Q: An arginine on one of the target's helices meets a cluster of binder aspartates. What surrounds it in this complex of a phage RusA-like resolvase and a 78-residue minibinder?
The target sequence is MPAKKPTKKAAVKEYAVVRARYAGIHAGALAIQAIEGPYEILEDHLLDRDAARELARDLEAQLNPTRDRAAGVHVFYTNRPDQYRPAPLRDVAYEIRATFVHREEPIVVRLDGVRRSPSAKKDFKDYVKRVRANDSRTARIRGGLWEAELVRRDFYKGKPAGHEVVMRLEDLAK
The starting binder is STEKIIRKIIKALYDKFPELLDSDRDTDYKYSKDDDNTIDAKLKMYDKDGNEIEVRLFIDLDDKNVLVSSDGLNLTLQ

Backbone model:
Amino acid sequence: MPAKKPTKKAAVKEYAVVRARYAGIHAGALAIQAIEGPYEILEDHLLDRDAARELARDLEAQLNPTRDRAAGVHVFYTNRPDQYRPAPLRDVAYEIRATFVHREEPIVVRLDGVRRSPSAKKDFKDYVKRVRANDSRTARIRGGLWEAELVRRDFYKGKPAGHEVVMRLEDLAK
Amino acid sequence: STEKIIRKIIKALYDKFPELLDSDRDTDYKYSKDDDNTIDAKLKMYDKDGNEIEVRLFIDLDDKNVLVSSDGLNLTLQ
Repeated sequence: MPAKKPTKKAAVKEYAVVRARYAGIHAGALAIQAIEGPYEILEDHLLDRDAARELARDLEAQLNPTRDRAAGVHVFYTNRPDQYRPAPLRDVAYEIRATFVHREEPIVVRLDGVRRSPSAKKDFKDYVKRVRANDSRTARIRGGLWEAELVRRDFYKGKPAGHEVVMRLEDLAK
Repeated sequence: STEKIIRKIIKALYDKFPELLDSDRDTDYKYSKDDDNTIDAKLKMYDKDGNEIEVRLFIDLDDKNVLVSSDGLNLTLQ
């Protein structure tokens, strides 16, 4: 997948399962569910599309076992539970923490605009390549790369909600 | 094609929601296609008073379903 463009909407790609009234319409073979009014979020912060899709199917079957179309309220999954809010309920940021032989503290490199793990992993690999190839005087003074981690930081309601090391220097071919 | 799909959806929305102003045969939109066979699109539409309405499409090509959301889609039910 080619590089991502920065957007003004630094939205995290998450899925939610919602229950909503809809106006059903068709465009050929496409079934269009135009959501009417407020909807109820049944589950959110799902990171896997297929899991959200299957959960929505399971809940729809439980909540509407007779498939009563006259009710007009059904269960869907969506990637946009609240696109118009100032900040997402849940957010993710990636950073690289790199330790060099002659530095006591790690250098933190923030991956601006990167919200997806495959893109972050690619940037991590590229960073390691660049640092290892750097033959400048500054690079010689700081020493070689001793340790590096790709870290995903999670946010909930704008506040830190934990972090996870996604990839380490030893995960890369030497 | 993706653009053919989006144009069919746009036409269906104009046909279904009379509060939307069909002033142009060429509605502005942007889209991205994901690796998981889904399309995320943003349409710039207008109501009869000229107010801009942002309409979002989440197109699932596997299920052949489109989820349409916008604050402005409540116009017909209010």

A: That arginine, R49, forms salt bridges with binder D60 and D62. The binder's fourth strand pairs its backbone with target A31, Q33 and I35, while its first helix rests on I25, A27, L30 and I32. Every structure and outcome here is computed, and none has been confirmed by experiment.

Q: The first mutant is F17Y. Binder F17, in a loop, only grazes target A34. What happens?

A: It is predicted to be helpful and becomes the running best. The added hydroxyl hydrogen-bonds to target E36, probably giving a loosely engaged ring a polar anchor.

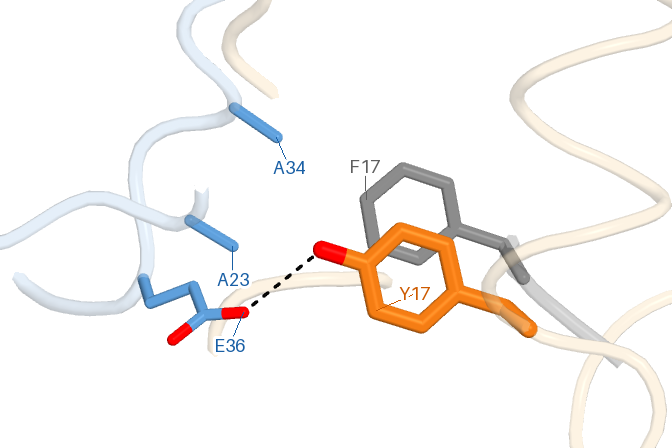
F17Y near target A23, A34 and E36, with the old side chain gray, the new one orange and target residues blue. In every panel, a dashed line is a polar contact in that particular model; the description keeps to bonds found in a majority of the models.

Q: What about A12R? This alanine in the first helix lightly touches target I25, A27 and I32.

A: It is predicted to weaken binding greatly, and no reliable placement emerges. A long, charged side chain probably fits poorly against this close, nonpolar patch.

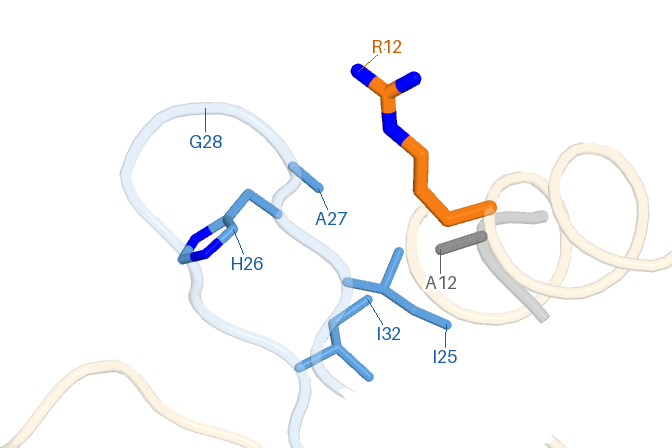
A12R near target I25, A27 and I32.

Q: Next is K16N+Y17F+R56D+D71K. Binder K16 rests on target I25, Y17 bonds to E36, R56 skims Q83 and Y84, and D71 skims R85.

A: The set is computed to be unfavorable, with an uncertain binding geometry. It removes the helpful hydroxyl and puts a lysine near target R85, but no single substitution can be blamed.

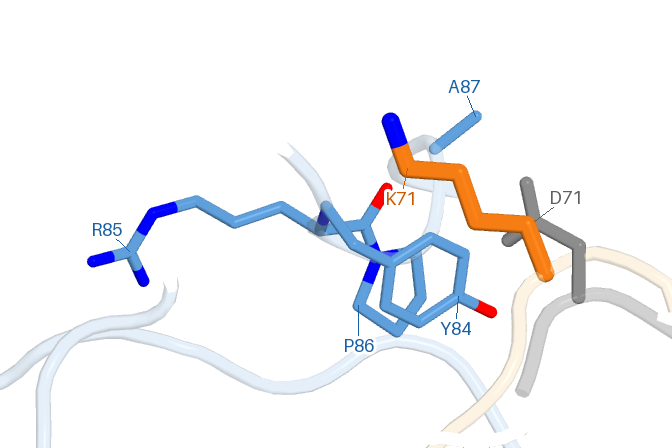
D71K overlaid on the earlier pose, near target Y84 and R85.

Q: Binder V66, in the fourth strand, lies against target L30 and I32 and shares backbone hydrogen bonds with A31 and Q33. How does V66N fare?

A: It is predicted to be very harmful, leaving no dependable pose. Valine favors strands and suits oily neighbors, whereas asparagine would probably bury an unsatisfied amide there.

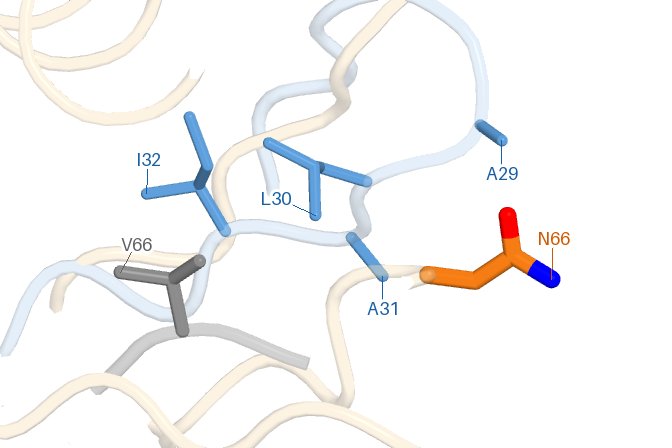
V66N overlaid on the earlier pose, near target L30, A31 and I32.

Q: And I5L+T38S+R56L+F58L? Binder I5 brushes target L30, T38 leans on R49, R56 skims Q83 and Y84, and F58 covers Y77, T78 and N79.

A: Together they are predicted to weaken binding. Binder L5 now packs against target L30 and L56 against R80, while S38 and L58 keep the old partners. The binder shifts, and its K64 leaves target A29. Losing the broad aromatic ring may matter, but that change is not isolated.

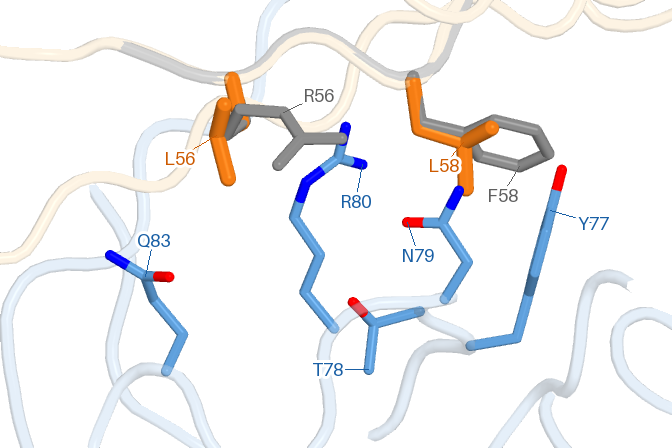
F58L and R56L near target Y77, T78, N79 and R80.

Q: Binder N65, in the fourth strand, hydrogen-bonds to target Q33. What does N65K do?

A: It is computed to be unfavorable. The lysine only brushes target L30, A31 and Q33, so in this pose it seems to give up a hydrogen bond for little return.

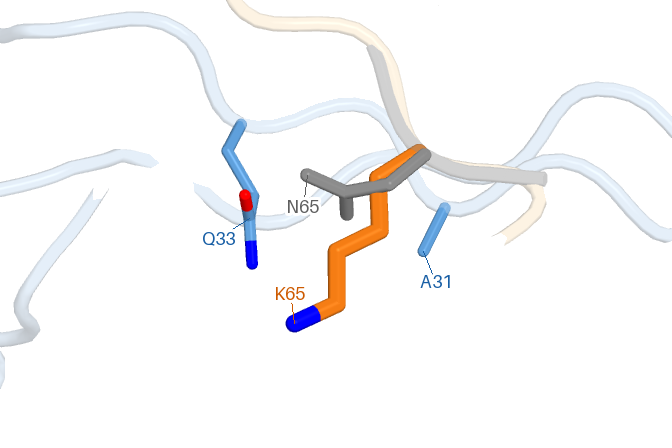
N65K near target A31 and Q33.

Q: What about F58R alone, replacing the third-strand ring that covers target Y77, T78 and N79?

A: This mutant is predicted to be harmful. Arginine retains only Y77, packing against it and bonding to its backbone. The binder moves: its D35 gains a salt bridge with target R49, but its D36 loses both R49 and Y15. A flat ring probably covers this surface better than a flexible, charged chain.

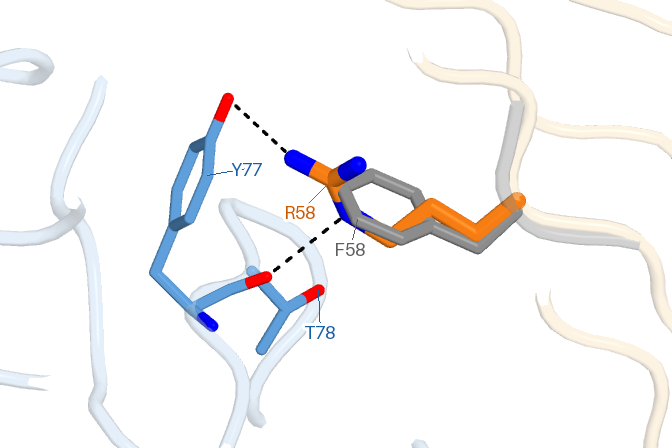
F58R near target Y77 and T78.

Q: Now consider N65F+V68I+N74Y+Q78I. Binder N65 bonds to target Q33, V68 pairs with Q33 and I35 and touches A34, N74 bonds to the G37 backbone, and Q78 has no lasting partner.

A: Binding is predicted to weaken. Binder F65 reaches target F76 and Y77, I68 meets I32, Y74 meets E36 and G37, and I78 stays free. The pose shifts and position 68 loses its backbone pairing, which the added nonpolar contacts may not repay.

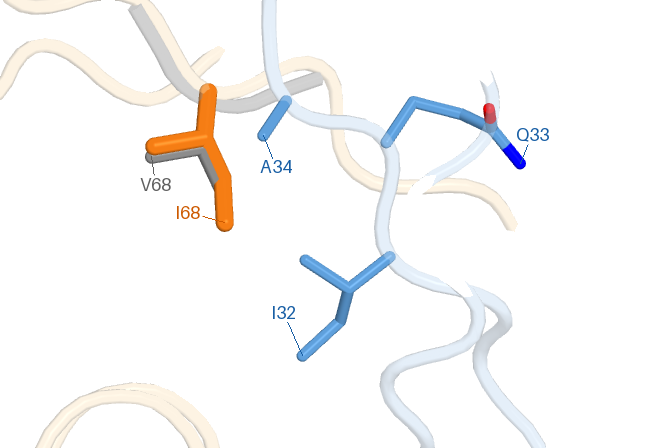
V68I near target I32, Q33 and A34.

Q: And Q78Y, at the binder's last residue, which makes no persistent target contact?

A: It is computed to be unfavorable. The tyrosine finds no partner either, and although the pose moves, the contacts do not explain the result.

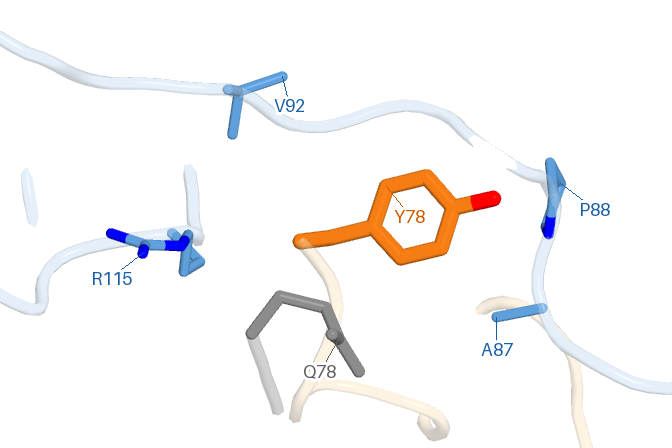
Q78Y with target A87, P88, V92 and R115.

Q: In the running best, binder D40 on the second strand hydrogen-bonds to target N79. How does D40K do?

A: It is predicted to be strongly harmful, and the docking becomes uncertain. Aspartate here pairs with target R80 in the starting design, so lysine may bring like charges together while sacrificing the N79 bond.

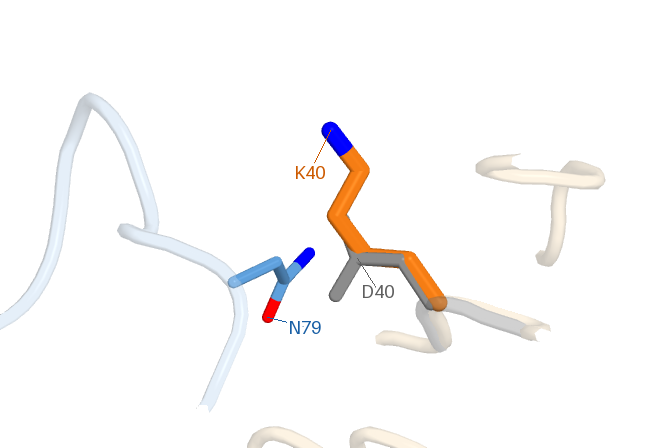
D40K overlaid on the earlier pose, near target N79.

Q: Next is K42S+F58Y+D62Y+L77H. Binder K42 has no regular partner, F58 covers target Y77 through N79, D62 forms a salt bridge with R49, and L77 grazes G37.

A: The combination is computed to be very unfavorable, with no trustworthy arrangement. Removing an acid from beside target R49 is a plausible cause, though the other substitutions may contribute.

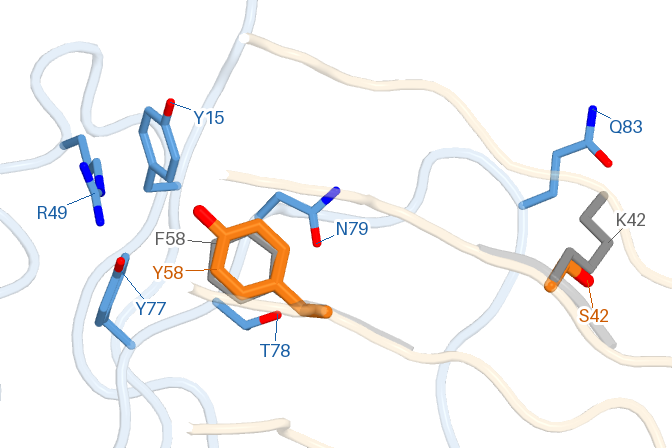
F58Y and K42S overlaid on the earlier pose, near target R49, Y77, T78 and N79.

Q: Binder L67, in the fourth strand, packs against target I35 and F76. What follows from L67A?

A: It is predicted to weaken binding. Alanine merely skims target Q33, Y77 and Y84. The binder resettles and gains contacts elsewhere, but its D62 loses the salt bridge with target R49. Leucine probably fills a space that a methyl group cannot.

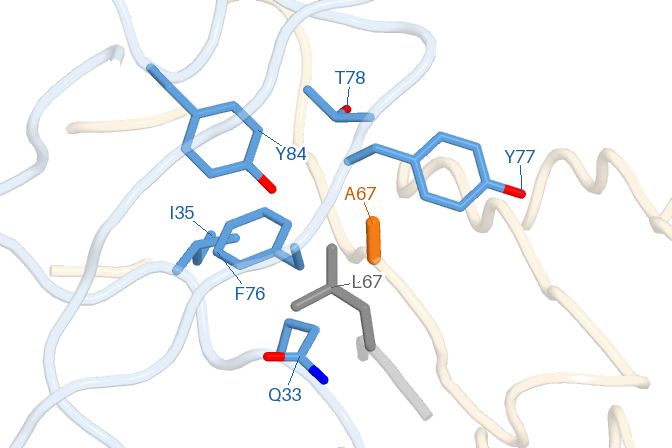
L67A near target Q33, I35, F76 and Y77.

Q: What about D40S+F58Y+K64A+L67H? Binder D40 bonds to target N79, F58 covers Y77 through N79, K64 touches A29 and pairs with A31, and L67 sits against I35 and F76.

A: This mutant is predicted to be very harmful, and its placement is unresolved. A polar histidine may suit the leucine's nonpolar surroundings poorly, but the effects cannot be separated.

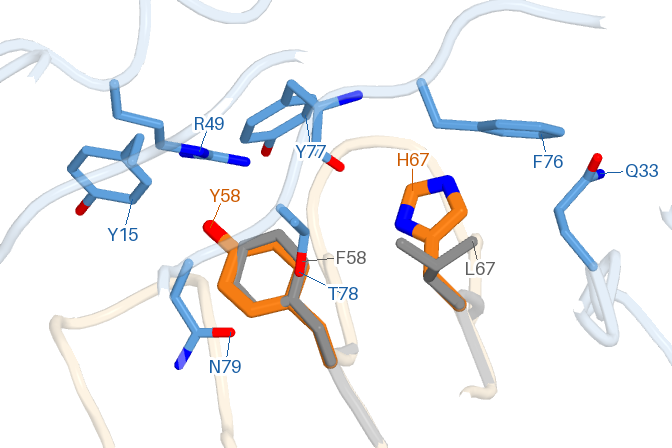
L67H and F58Y overlaid on the earlier pose, near target Q33, F76 and Y77.

Q: How does A12G fare, given the alanine's light contact with target I25, A27 and I32?

A: It is computed to be highly unfavorable, with no settled pose. Glycine removes the methyl group and tends to destabilize helices. Taken with the arginine result, this suggests the position needs a small side chain that supports the helix.

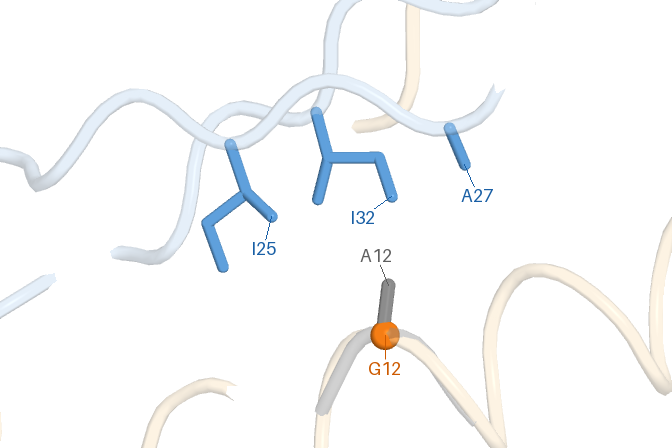
A12G overlaid on the earlier pose, near target I25, A27 and I32.

Q: Now take K16N+D34N+D40N+S69T. Binder K16 rests on target I25, D34 on K13, and S69 on I35 and Y84, while D40 bonds to N79.

A: The set is predicted to strengthen binding and becomes the running best. Binder N16 and T69 keep the old partners, N34 moves to target V12, and N40 keeps the N79 bond while packing against R80. The pose shifts, bringing binder Y17 onto target I25. Threonine's preference for strands may help, but no substitution earns the credit alone.

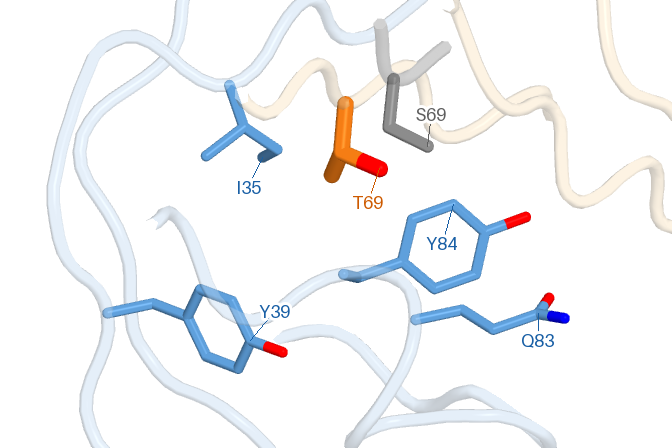
S69T near target I35, Y39 and Y84.

Q: On this background, binder A12 still lightly touches target I25, A27 and I32. What does A12R do here?

A: It is predicted to weaken binding sharply. Arginine does lie against target A27 and I32, but the binder shifts, probably to accommodate its bulk.

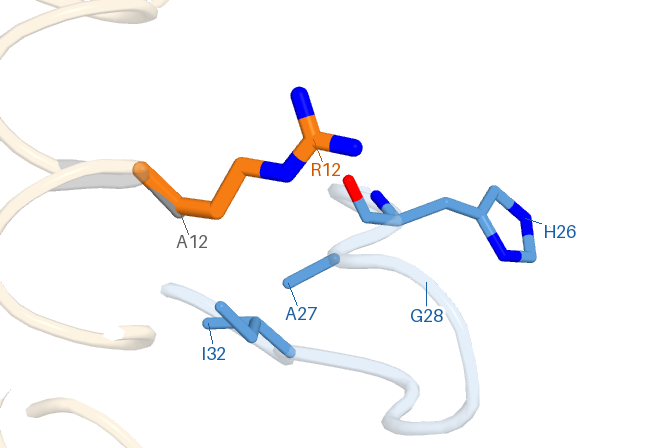
A12R near target H26, A27 and I32.

Q: And N65K on this background, where binder N65 still bonds to target Q33?

A: This time it is predicted to be helpful, and it is carried forward. The lysine forms a salt bridge with target E60 and packs against F76. As the pose adjusts, binder I9 trades target I32 for A27, and binder D35 pairs with target K13. The earlier substitutions apparently allow a pose in which lysine reaches an acidic partner.

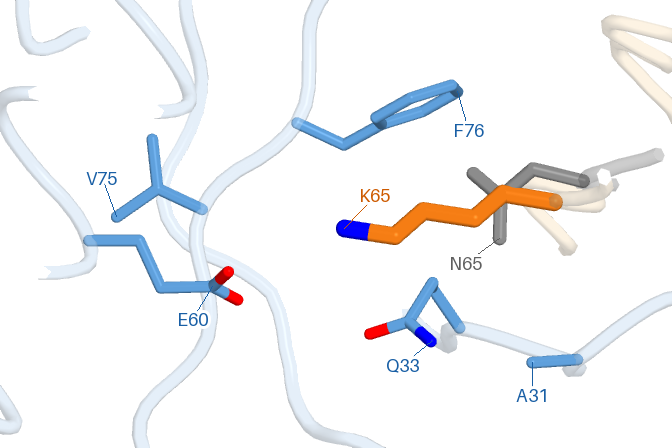
N65K near target Q33, E60 and F76.

Q: Binder L67 now packs against target Q33, I35 and F76. What about L67F?

A: It is computed to be strongly unfavorable. Phenylalanine keeps those partners, but the binder moves, and its N40 loses target R80 while its F58 loses target F76. Alanine seems too small here and the ring too bulky.

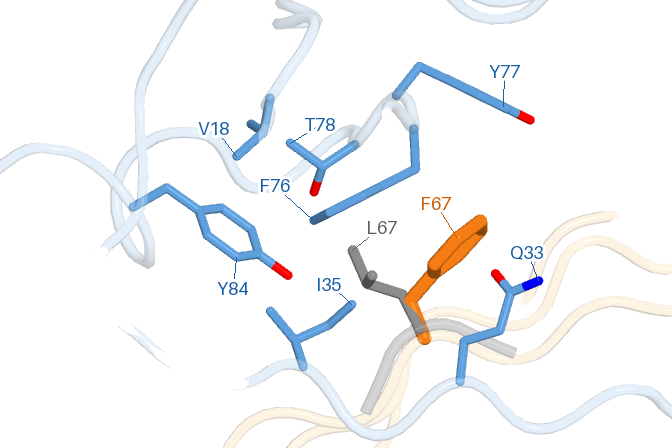
L67F near target Q33, I35 and F76.

Q: Which design is best overall?

A: The one carrying K16N+F17Y+D34N+D40N+N65K+S69T. It is predicted to bind far better than the start, and its modelled interface is confident.
Its sequence is STEKIIRKIIKALYDNYPELLDSDRDTDYKYSKNDDNTINAKLKMYDKDGNEIEVRLFIDLDDKKVLVTSDGLNLTLQ

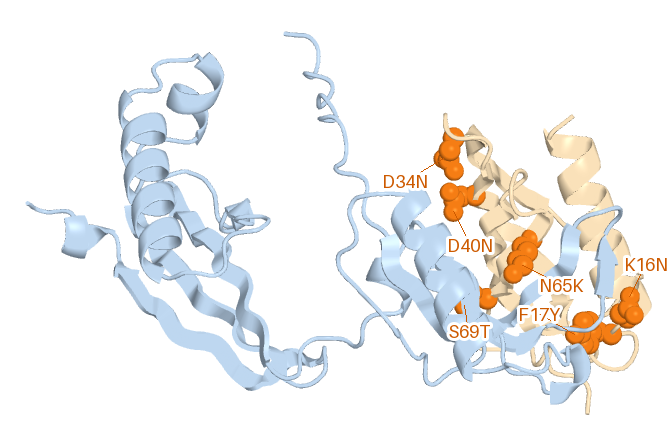
The final complex, with the target pale blue, the binder pale orange and side chains that differ from the start as orange spheres.

Q: What does this target want from a binder?

A: The predictions favor a strand whose positions 64, 66 and 68 pair with the backbone of target A31, Q33 and I35. That strand does best with valine at 66 against target L30 and I32, and leucine at 67 against I35 and F76. Phenylalanine at binder 58 covers target F76 through N79, and alanine at 12 fits beside target A27.

Around this core, the favored design keeps binder D60 and D62 at target R49, and binder D63 at R53 and R57, though these acids are never changed singly. It has tyrosine at 17, a hydrogen-bonding partner for target N79 at 40, and lysine at 65 provided the pose lets it reach target E60.

The predictions argue against arginine or glycine at binder 12, a polar residue at 66, positive charge at 40 or 58, and either shrinking or enlarging the leucine at 67.